The starting design is an antibody Fv directed at the ribosomal silencing factor RsfS from Bacillota. All structures and outcomes here are computed, so they describe predicted binding and not measurements. Residues are numbered sequentially along each chain.

Target: MEKILDLILEAVDNKHGKDTVHIALTDAFTDHFIITTGNSPAQTQAIADEVERVMGKENIYVEQREGYREGSWILLDFGNIILHVFLPEQRQYYSLEKLWQ

Starting design: VH: DVQLQESGPSLVKPSQTLSLTCSVTGDVSNLIGWSWIRKFPGNRLEYMGYVFHDRLRRYNPSLKSRISITRDTSKNQYYLDLNSVTTEDTATYYCANGNLVYWGQGTLVTVSA VL: DIVLTQSPATLSVTPGNSVSLSCRASQSVSNYLHWYQQKSHESPRLLIKAASTRLSGIPSRFSGSGSGTDFTLSINSVETEDFGMYFCQQSYNGQVTFGGGTKLEIK

Backbone model:
Amino acid sequence: MEKILDLILEAVDNKHGKDTVHIALTDAFTDHFIITTGNSPAQTQAIADEVERVMGKENIYVEQREGYREGSWILLDFGNIILHVFLPEQRQYYSLEKLWQ
Amino acid sequence: DVQLQESGPSLVKPSQTLSLTCSVTGDVSNLIGWSWIRKFPGNRLEYMGYVFHDRLRRYNPSLKSRISITRDTSKNQYYLDLNSVTTEDTATYYCANGNLVYWGQGTLVTVSA
Amino acid sequence: DIVLTQSPATLSVTPGNSVSLSCRASQSVSNYLHWYQQKSHESPRLLIKAASTRLSGIPSRFSGSGSGTDFTLSINSVETEDFGMYFCQQSYNGQVTFGGGTKLEIK
Repeated sequence: MEKILDLILEAVDNKHGKDTVHIALTDAFTDHFIITTGNSPAQTQAIADEVERVMGKENIYVEQREGYREGSWILLDFGNIILHVFLPEQRQYYSLEKLWQ
Repeated sequence: DVQLQESGPSLVKPSQTLSLTCSVTGDVSNLIGWSWIRKFPGNRLEYMGYVFHDRLRRYNPSLKSRISITRDTSKNQYYLDLNSVTTEDTATYYCANGNLVYWGQGTLVTVSA
Repeated sequence: DIVLTQSPATLSVTPGNSVSLSCRASQSVSNYLHWYQQKSHESPRLLIKAASTRLSGIPSRFSGSGSGTDFTLSINSVETEDFGMYFCQQSYNGQVTFGGGTKLEIK
């Protein structure tokens, strides 16, 4: 598990995701959130593409993808890990990391 | 400080759609997901699915195309629709938050001709 | 689907005695195994999350242990309010299933 999380974090960093956080969830619907920020829809899409590429090398494929076309809040659902890629305004509005504090 | 309350019909005819509402009150501004669970006669619990912030939905594969869980973005409510019910869908239905800490009181729904 | 098998189905105990309830998973769920209590006419109540973490407000006589496929809920010195149903639940890979339950009843 830590290997997979590290690969995602590295992929996000390679595409210059900012303010990246990992939240471990031991609750019912998923195990991990990774939340990061891109400065444009093109960058949020590039981050998502890189994470999917890296996960594909581990034979881990996205189960659901939301918001990719718009690029303001992209959600990649890998089952036990959910990646959130936000534009700054949307990150502030939804404030997902505050939900587990 | 969170309260969940199920509402809807207590009797539904076979082949119809079972529709329930979960109303959420209290300090709910930071809750991110809502789940439906049912308990059959004989005390068997079944997780039905959840909705995360009107964006991600996951459903129990056994319920596949019969189930829809939705949220009204203008209200503190979320909904369960279960299509084409049979008597085997008779159960007590609970709504709960995404990490299953806060549960409603449950509502018994009987499917009978 | 990950199947959770709880045993025994019914456990009769005299108040004051200690008991252990078993939950076995058909494949590893790591520590993503949670325990609930449900008394008659009440909603399920989460007792233990992540195999061993007791929620706030849950009496210290409840404890959980195990990892992988074999999990145990222990109740030290059962009290009369503890009688009811106990369910395990797993959340591994975002898939949620419940065990069949153990009924804890007075002997």

Heavy-chain CDR-H2 lies across the target's strands. Its Phe52, His53, Arg55 and Leu56 cover a largely hydrophobic surface around target Trp73 and Leu75, and its Arg58 forms a salt bridge with target Asp77. Heavy-chain Ile32 rests against target Phe29 and Trp100, while CDR-H3 and the light chain meet the target loop from Asp27 to Asp31.

## Variant 1

Heavy-chain L100E is predicted to be neutral. Leu100 in CDR-H3 rests on target Ala28, whereas glutamate only grazes target Asp27, suggesting that this small hydrophobic contact is dispensable.

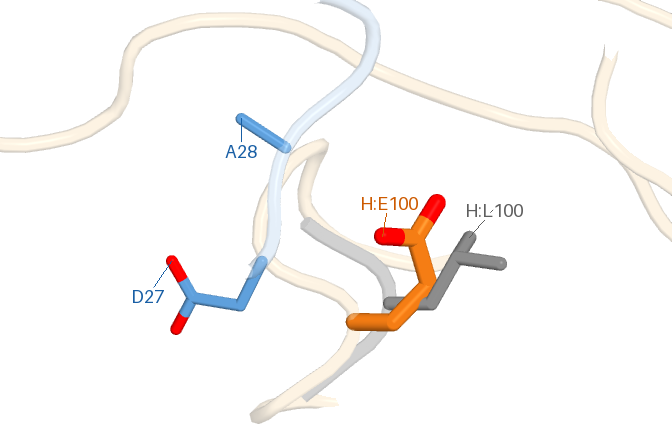
Heavy-chain L100E by target Asp27 and Ala28, with the old side chain gray, the new one orange and target residues blue. Throughout, dashed lines are the polar contacts of just the one model drawn; the text counts only contacts that most of the models share.

## Variant 2

With heavy-chain L31I and R55K and light-chain S91Y, predicted binding is unchanged. Heavy-chain position 31 loses a marginal contact with target Leu99. Like arginine, Lys55 lies along target Glu66, Trp73 and Leu75 and hydrogen-bonds to the Trp73 backbone. Light-chain Tyr91 extends serine's contact with target Ala28 to Phe29.

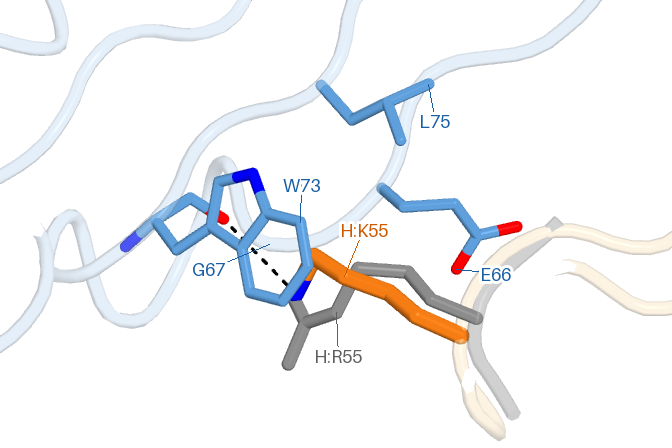
Heavy-chain R55K with target Glu66, Gly67, Trp73 and Leu75.

## Variant 3

Light-chain K49R, a framework mutation, is predicted to be harmless. Lysine only brushes target Thr26 and Asp27, while arginine forms a salt bridge with Asp27, and light-chain Ser91 gains a hydrogen bond to the target Thr26 backbone. These additions bring no evident benefit.

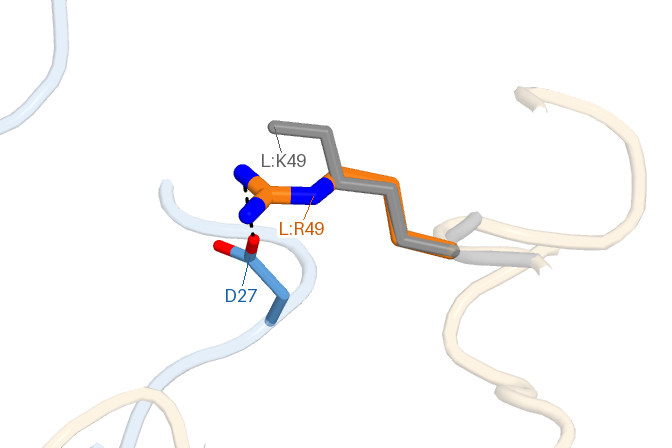
Light-chain K49R near target Asp27, with the old binder laid onto the new pose.

## Variant 4

Light-chain S91L leaves predicted binding unchanged. Leucine spreads this CDR-L3 contact from target Ala28 to Phe29 and Thr30, but heavy-chain Arg55 loses its backbone hydrogen bond with target Trp73. The effects may offset each other.

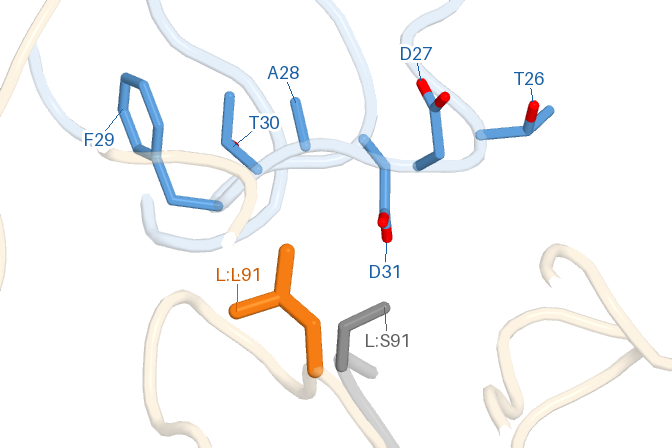
Light-chain S91L beside target Thr26 through Asp31.

## Variant 5

Heavy-chain R58P is predicted to be strongly deleterious. The variant has no reliable pose, so the explanation is an inference: proline cannot replace arginine's salt bridge with target Asp77, and it may also distort the CDR-H2 backbone.

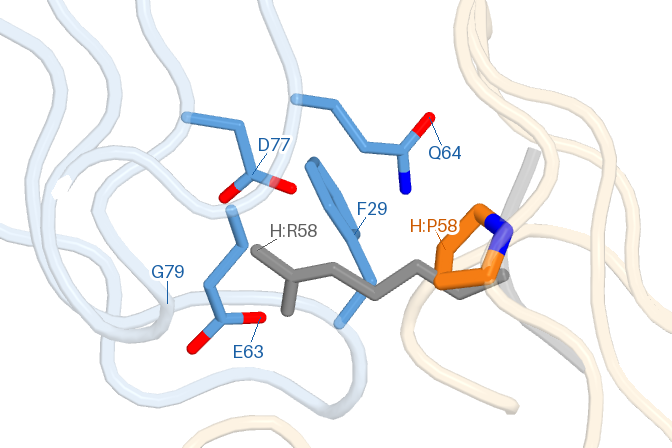
Heavy-chain R58P laid onto the earlier design's pose, with target Phe29, Glu63, Gln64, Asp77 and Gly79.

## Variant 6

Heavy-chain N30R brings neither a predicted gain nor a loss. Asparagine hardly reaches target Leu99, whereas arginine lies against it and hydrogen-bonds to the target Lys98 backbone. Meanwhile heavy-chain Ile32 loses target Trp100 and heavy-chain Arg55 loses target Leu75, so contact seems merely redistributed.

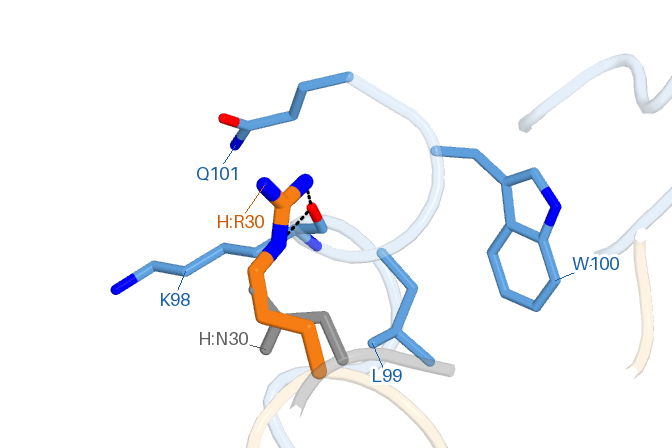
Heavy-chain N30R with target Lys98, Leu99, Trp100 and Gln101.

## Variant 7

Heavy-chain G98S is neutral in silico. Glycine skims target Ala28 and Phe29, and serine settles against Phe29. CDR-H3 has room for this small side chain but apparently gains little from it.

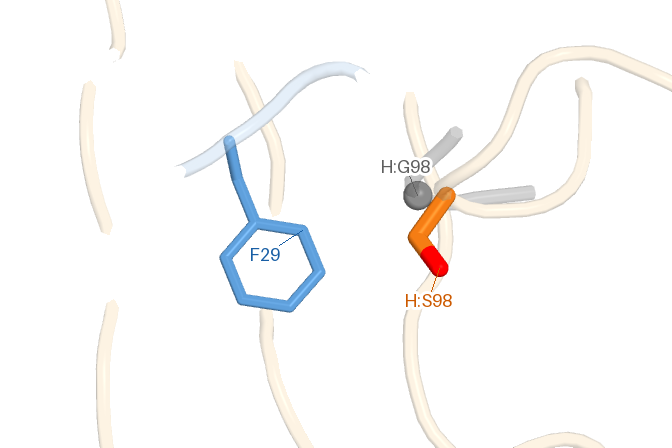
Heavy-chain G98S next to target Phe29.

## Variant 8

Heavy-chain I32V, L56F and N99G together underperform in silico, and their pose is uncertain. Valine shortens the side chain that meets target Phe29 and Trp100. Phenylalanine adds bulk where leucine fits against target Gln64, Leu75 and Asp77, and glycine removes the side chain that hydrogen-bonds to target Asp27. Their individual effects cannot be separated.

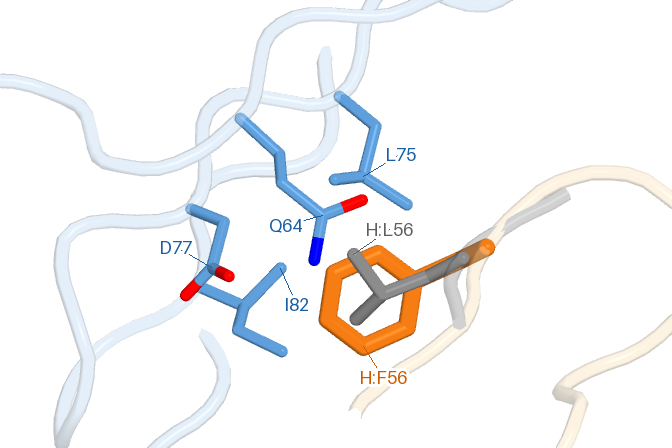
Heavy-chain L56F with target Gln64, Leu75, Asp77 and Ile82.

## Variant 9

Predicted binding is unchanged by heavy-chain N99I. Isoleucine gives up asparagine's hydrogen bond to target Asp27 but stays against that residue and also meets Ala28. The bond therefore appears replaceable.

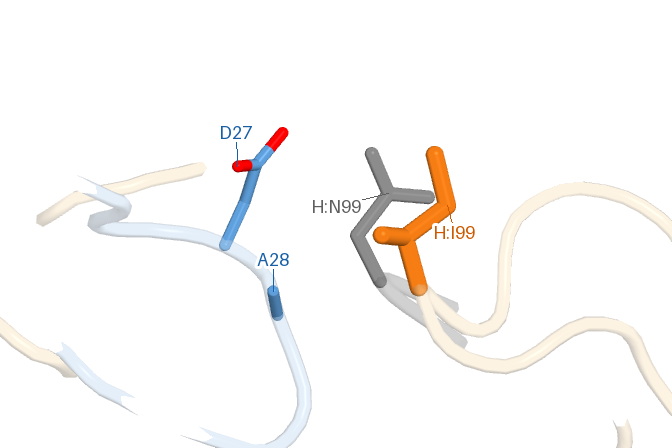
Heavy-chain N99I beside target Asp27 and Ala28.

## Variant 10

Heavy-chain Y50F and R55K with light-chain G94K give a predicted gain, and this becomes the best design so far. Heavy-chain Phe50 still meets target Phe29, and Lys55 keeps arginine's contacts. Light-chain Gly94 only skirts the target, whereas lysine rests on target Gly79 and forms a salt bridge with Glu63. Light-chain Ser91 also gains a hydrogen bond to the target Thr26 backbone. Added positive charge plausibly suits this acidic surface, but no single mutation can be credited.

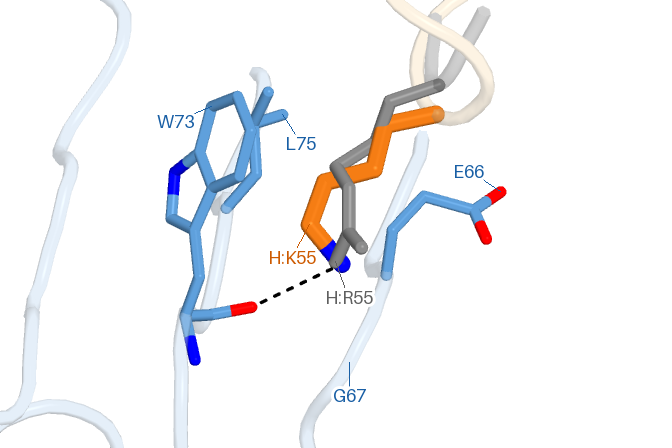
Heavy-chain R55K among target Glu66, Gly67, Trp73 and Leu75.

## Variant 11

Combining heavy-chain K55S with light-chain K49R and N93K produces a large predicted loss, with no dependable pose. Serine is probably too short to span target Glu66, Trp73 and Leu75 as lysine does. In the best design so far, light-chain Lys49 pairs with target Asp27 and light-chain Asn93 hydrogen-bonds to target Asn80. K49R alone is tolerated in variant 3, which points toward the other mutations without distinguishing them.

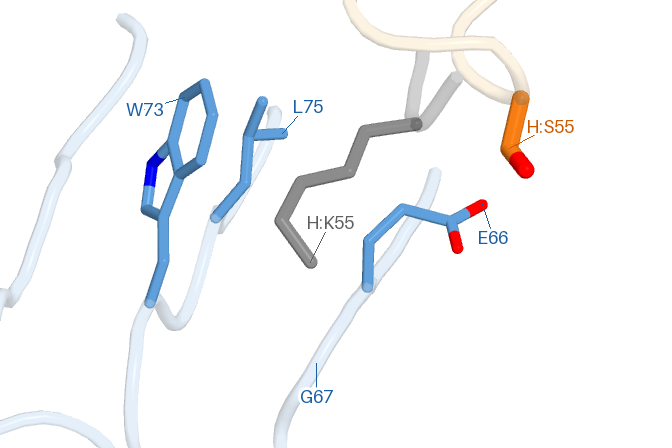
Heavy-chain K55S with target Glu66, Gly67, Trp73 and Leu75.

## Variant 12

Heavy-chain R58N sharply reduces predicted binding, and the complex cannot be placed with confidence. In the best design so far, Arg58 pairs with target Asp77 and hydrogen-bonds to the backbones of target Phe29 and Gly79. Asparagine is shorter and uncharged. Since both it and proline are deleterious, the likely common cause is losing arginine's reach and charge.

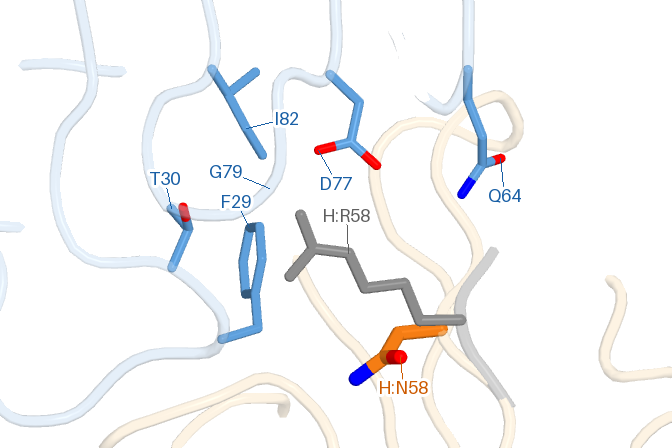
Heavy-chain R58N laid onto the earlier design's pose, with target Phe29, Thr30, Gln64, Asp77, Gly79 and Ile82.

## Variant 13

Light-chain S91Y, on its own, is predicted to be beneficial and is carried forward. Serine's hydrogen bond to the target Thr26 backbone gives way to one between tyrosine and target Asp27. Elsewhere, heavy-chain Ile32 loses target Leu99, heavy-chain Phe52 loses target Trp73, and light-chain Tyr32 loses target Thr26, so the contacts explain the gain only partly. The same mutation is part of neutral variant 2, suggesting that its value depends on context.

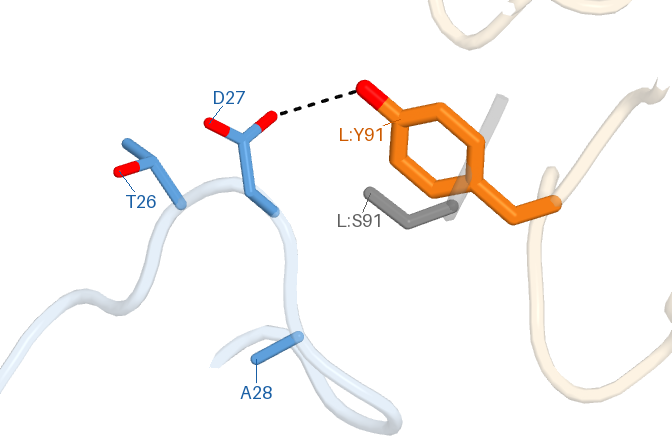
Light-chain S91Y with target Thr26, Asp27 and Ala28.

## Variant 14

Heavy-chain R57Y and N99E with light-chain Y32S are predicted to be harmful. Heavy-chain position 57 keeps its backbone hydrogen bond to target Gln64, and position 99 still only grazes target Asp27. Light-chain position 32 has no persistent contact before or after. Heavy-chain Ile32 and Phe52 regain target Leu99 and Trp73, respectively, but light-chain Tyr91 loses its bond to target Asp27. Making the binder more negative against an acidic surface may contribute, though the cause is not isolated.

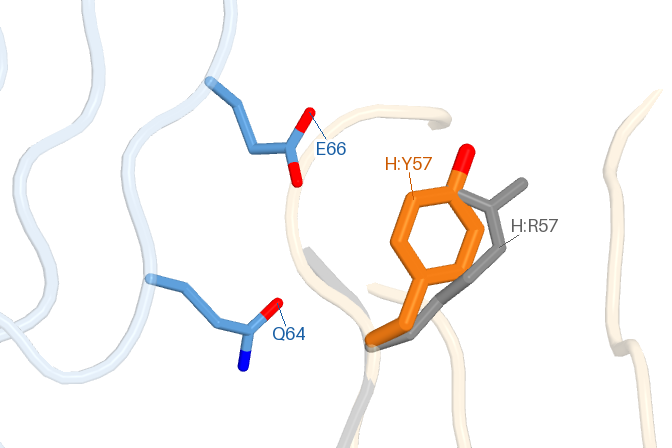
Heavy-chain R57Y near target Gln64 and Glu66.

## Variant 15

Heavy-chain I32W yields a large predicted gain and becomes the best design so far. Isoleucine touches target Ala28, Phe29 and Trp100, while tryptophan lies against Phe29, Leu99 and Trp100. Heavy-chain Phe52 also gains contact with target Trp73, Leu75 and His84. The broad indole ring probably fills the space between the target's loop and helix better and helps seat CDR-H2. The improvement comes despite lost hydrogen bonds from heavy-chain Lys55 to target Trp73 and from light-chain Tyr91 to target Asp27.

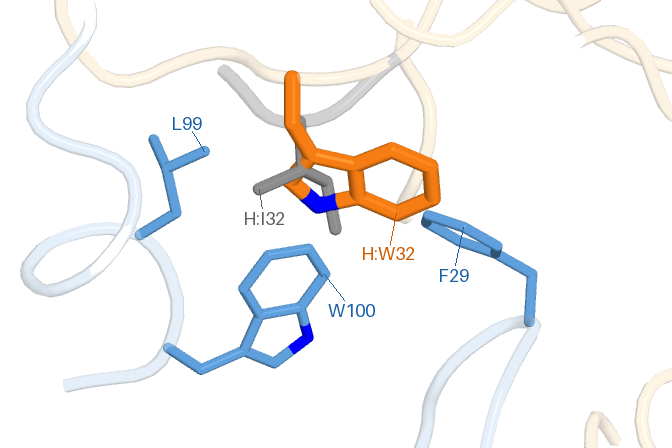
Heavy-chain I32W with target Phe29, Leu99 and Trp100, with the old binder laid onto the new pose.

## Variant 16

Heavy-chain W32I and K55R with light-chain K94G, all reversions, underperform by a wide margin in silico. Heavy-chain Ile32 retains only target Trp100, while Arg55 matches lysine's contacts. Light-chain Lys94, which by now lies on target Phe29 and Thr30, pairs with Asp31 and hydrogen-bonds to Asn80, gives way to a glycine that scarcely engages. Heavy-chain Phe52 loses target Leu75 and His84, and contacts gained elsewhere do not compensate. Variant 15 suggests that removing tryptophan explains much of the loss, and removing light-chain Lys94 may add to it.

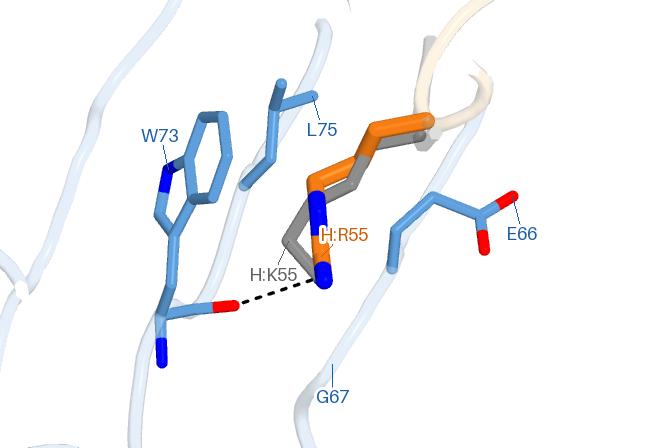
Heavy-chain K55R with target Glu66, Gly67, Trp73 and Leu75.

## The final design

Variant 15 is the best overall, with a confidently modelled interface and predicted binding far better than at the start. It carries heavy-chain I32W, Y50F and R55K and light-chain S91Y and G94K.

Final design: VH: DVQLQESGPSLVKPSQTLSLTCSVTGDVSNLWGWSWIRKFPGNRLEYMGFVFHDKLRRYNPSLKSRISITRDTSKNQYYLDLNSVTTEDTATYYCANGNLVYWGQGTLVTVSA VL: DIVLTQSPATLSVTPGNSVSLSCRASQSVSNYLHWYQQKSHESPRLLIKAASTRLSGIPSRFSGSGSGTDFTLSINSVETEDFGMYFCQQYYNKQVTFGGGTKLEIK

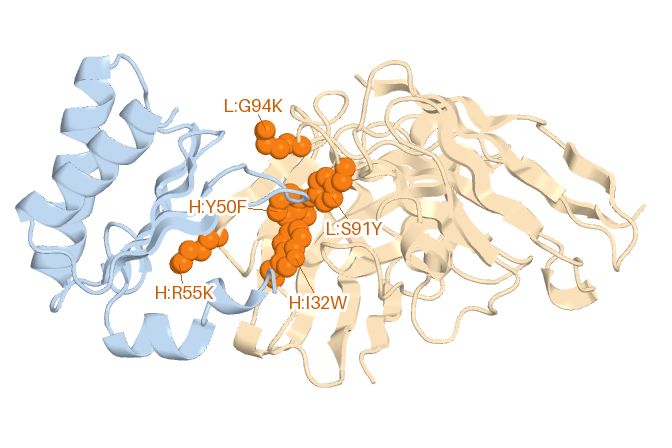
The whole final complex, with the target pale blue, the binder pale orange and side chains that differ from the start as orange spheres.

The predictions favor aromatic coverage of the target's hydrophobic surface. Tryptophan suits heavy-chain position 32, against target Phe29, Leu99 and Trp100. Heavy-chain Phe50, Phe52, His53 and Leu56 extend that coverage from target Phe29 across Trp73 and Leu75, although Phe52 and His53 are never varied. Tyrosine at light-chain position 91 is favored in this setting, lying against target Ala28 and Phe29.

Around this core, the predictions favor long, positively charged side chains facing the target's acidic residues. Heavy-chain Arg58 at target Asp77 has the clearest support. Either lysine or arginine serves at heavy-chain position 55, and heavy-chain Arg57 and light-chain Lys94 pair with target Glu66 and Asp31, respectively. Replacing heavy-chain Arg58 is best avoided, as is returning heavy-chain Trp32 to a smaller residue. On evidence from combined mutations only, so are shortening heavy-chain position 55 and making the interface more negative. Single changes in CDR-H3 and extra polar contacts at the rim offer little predicted benefit.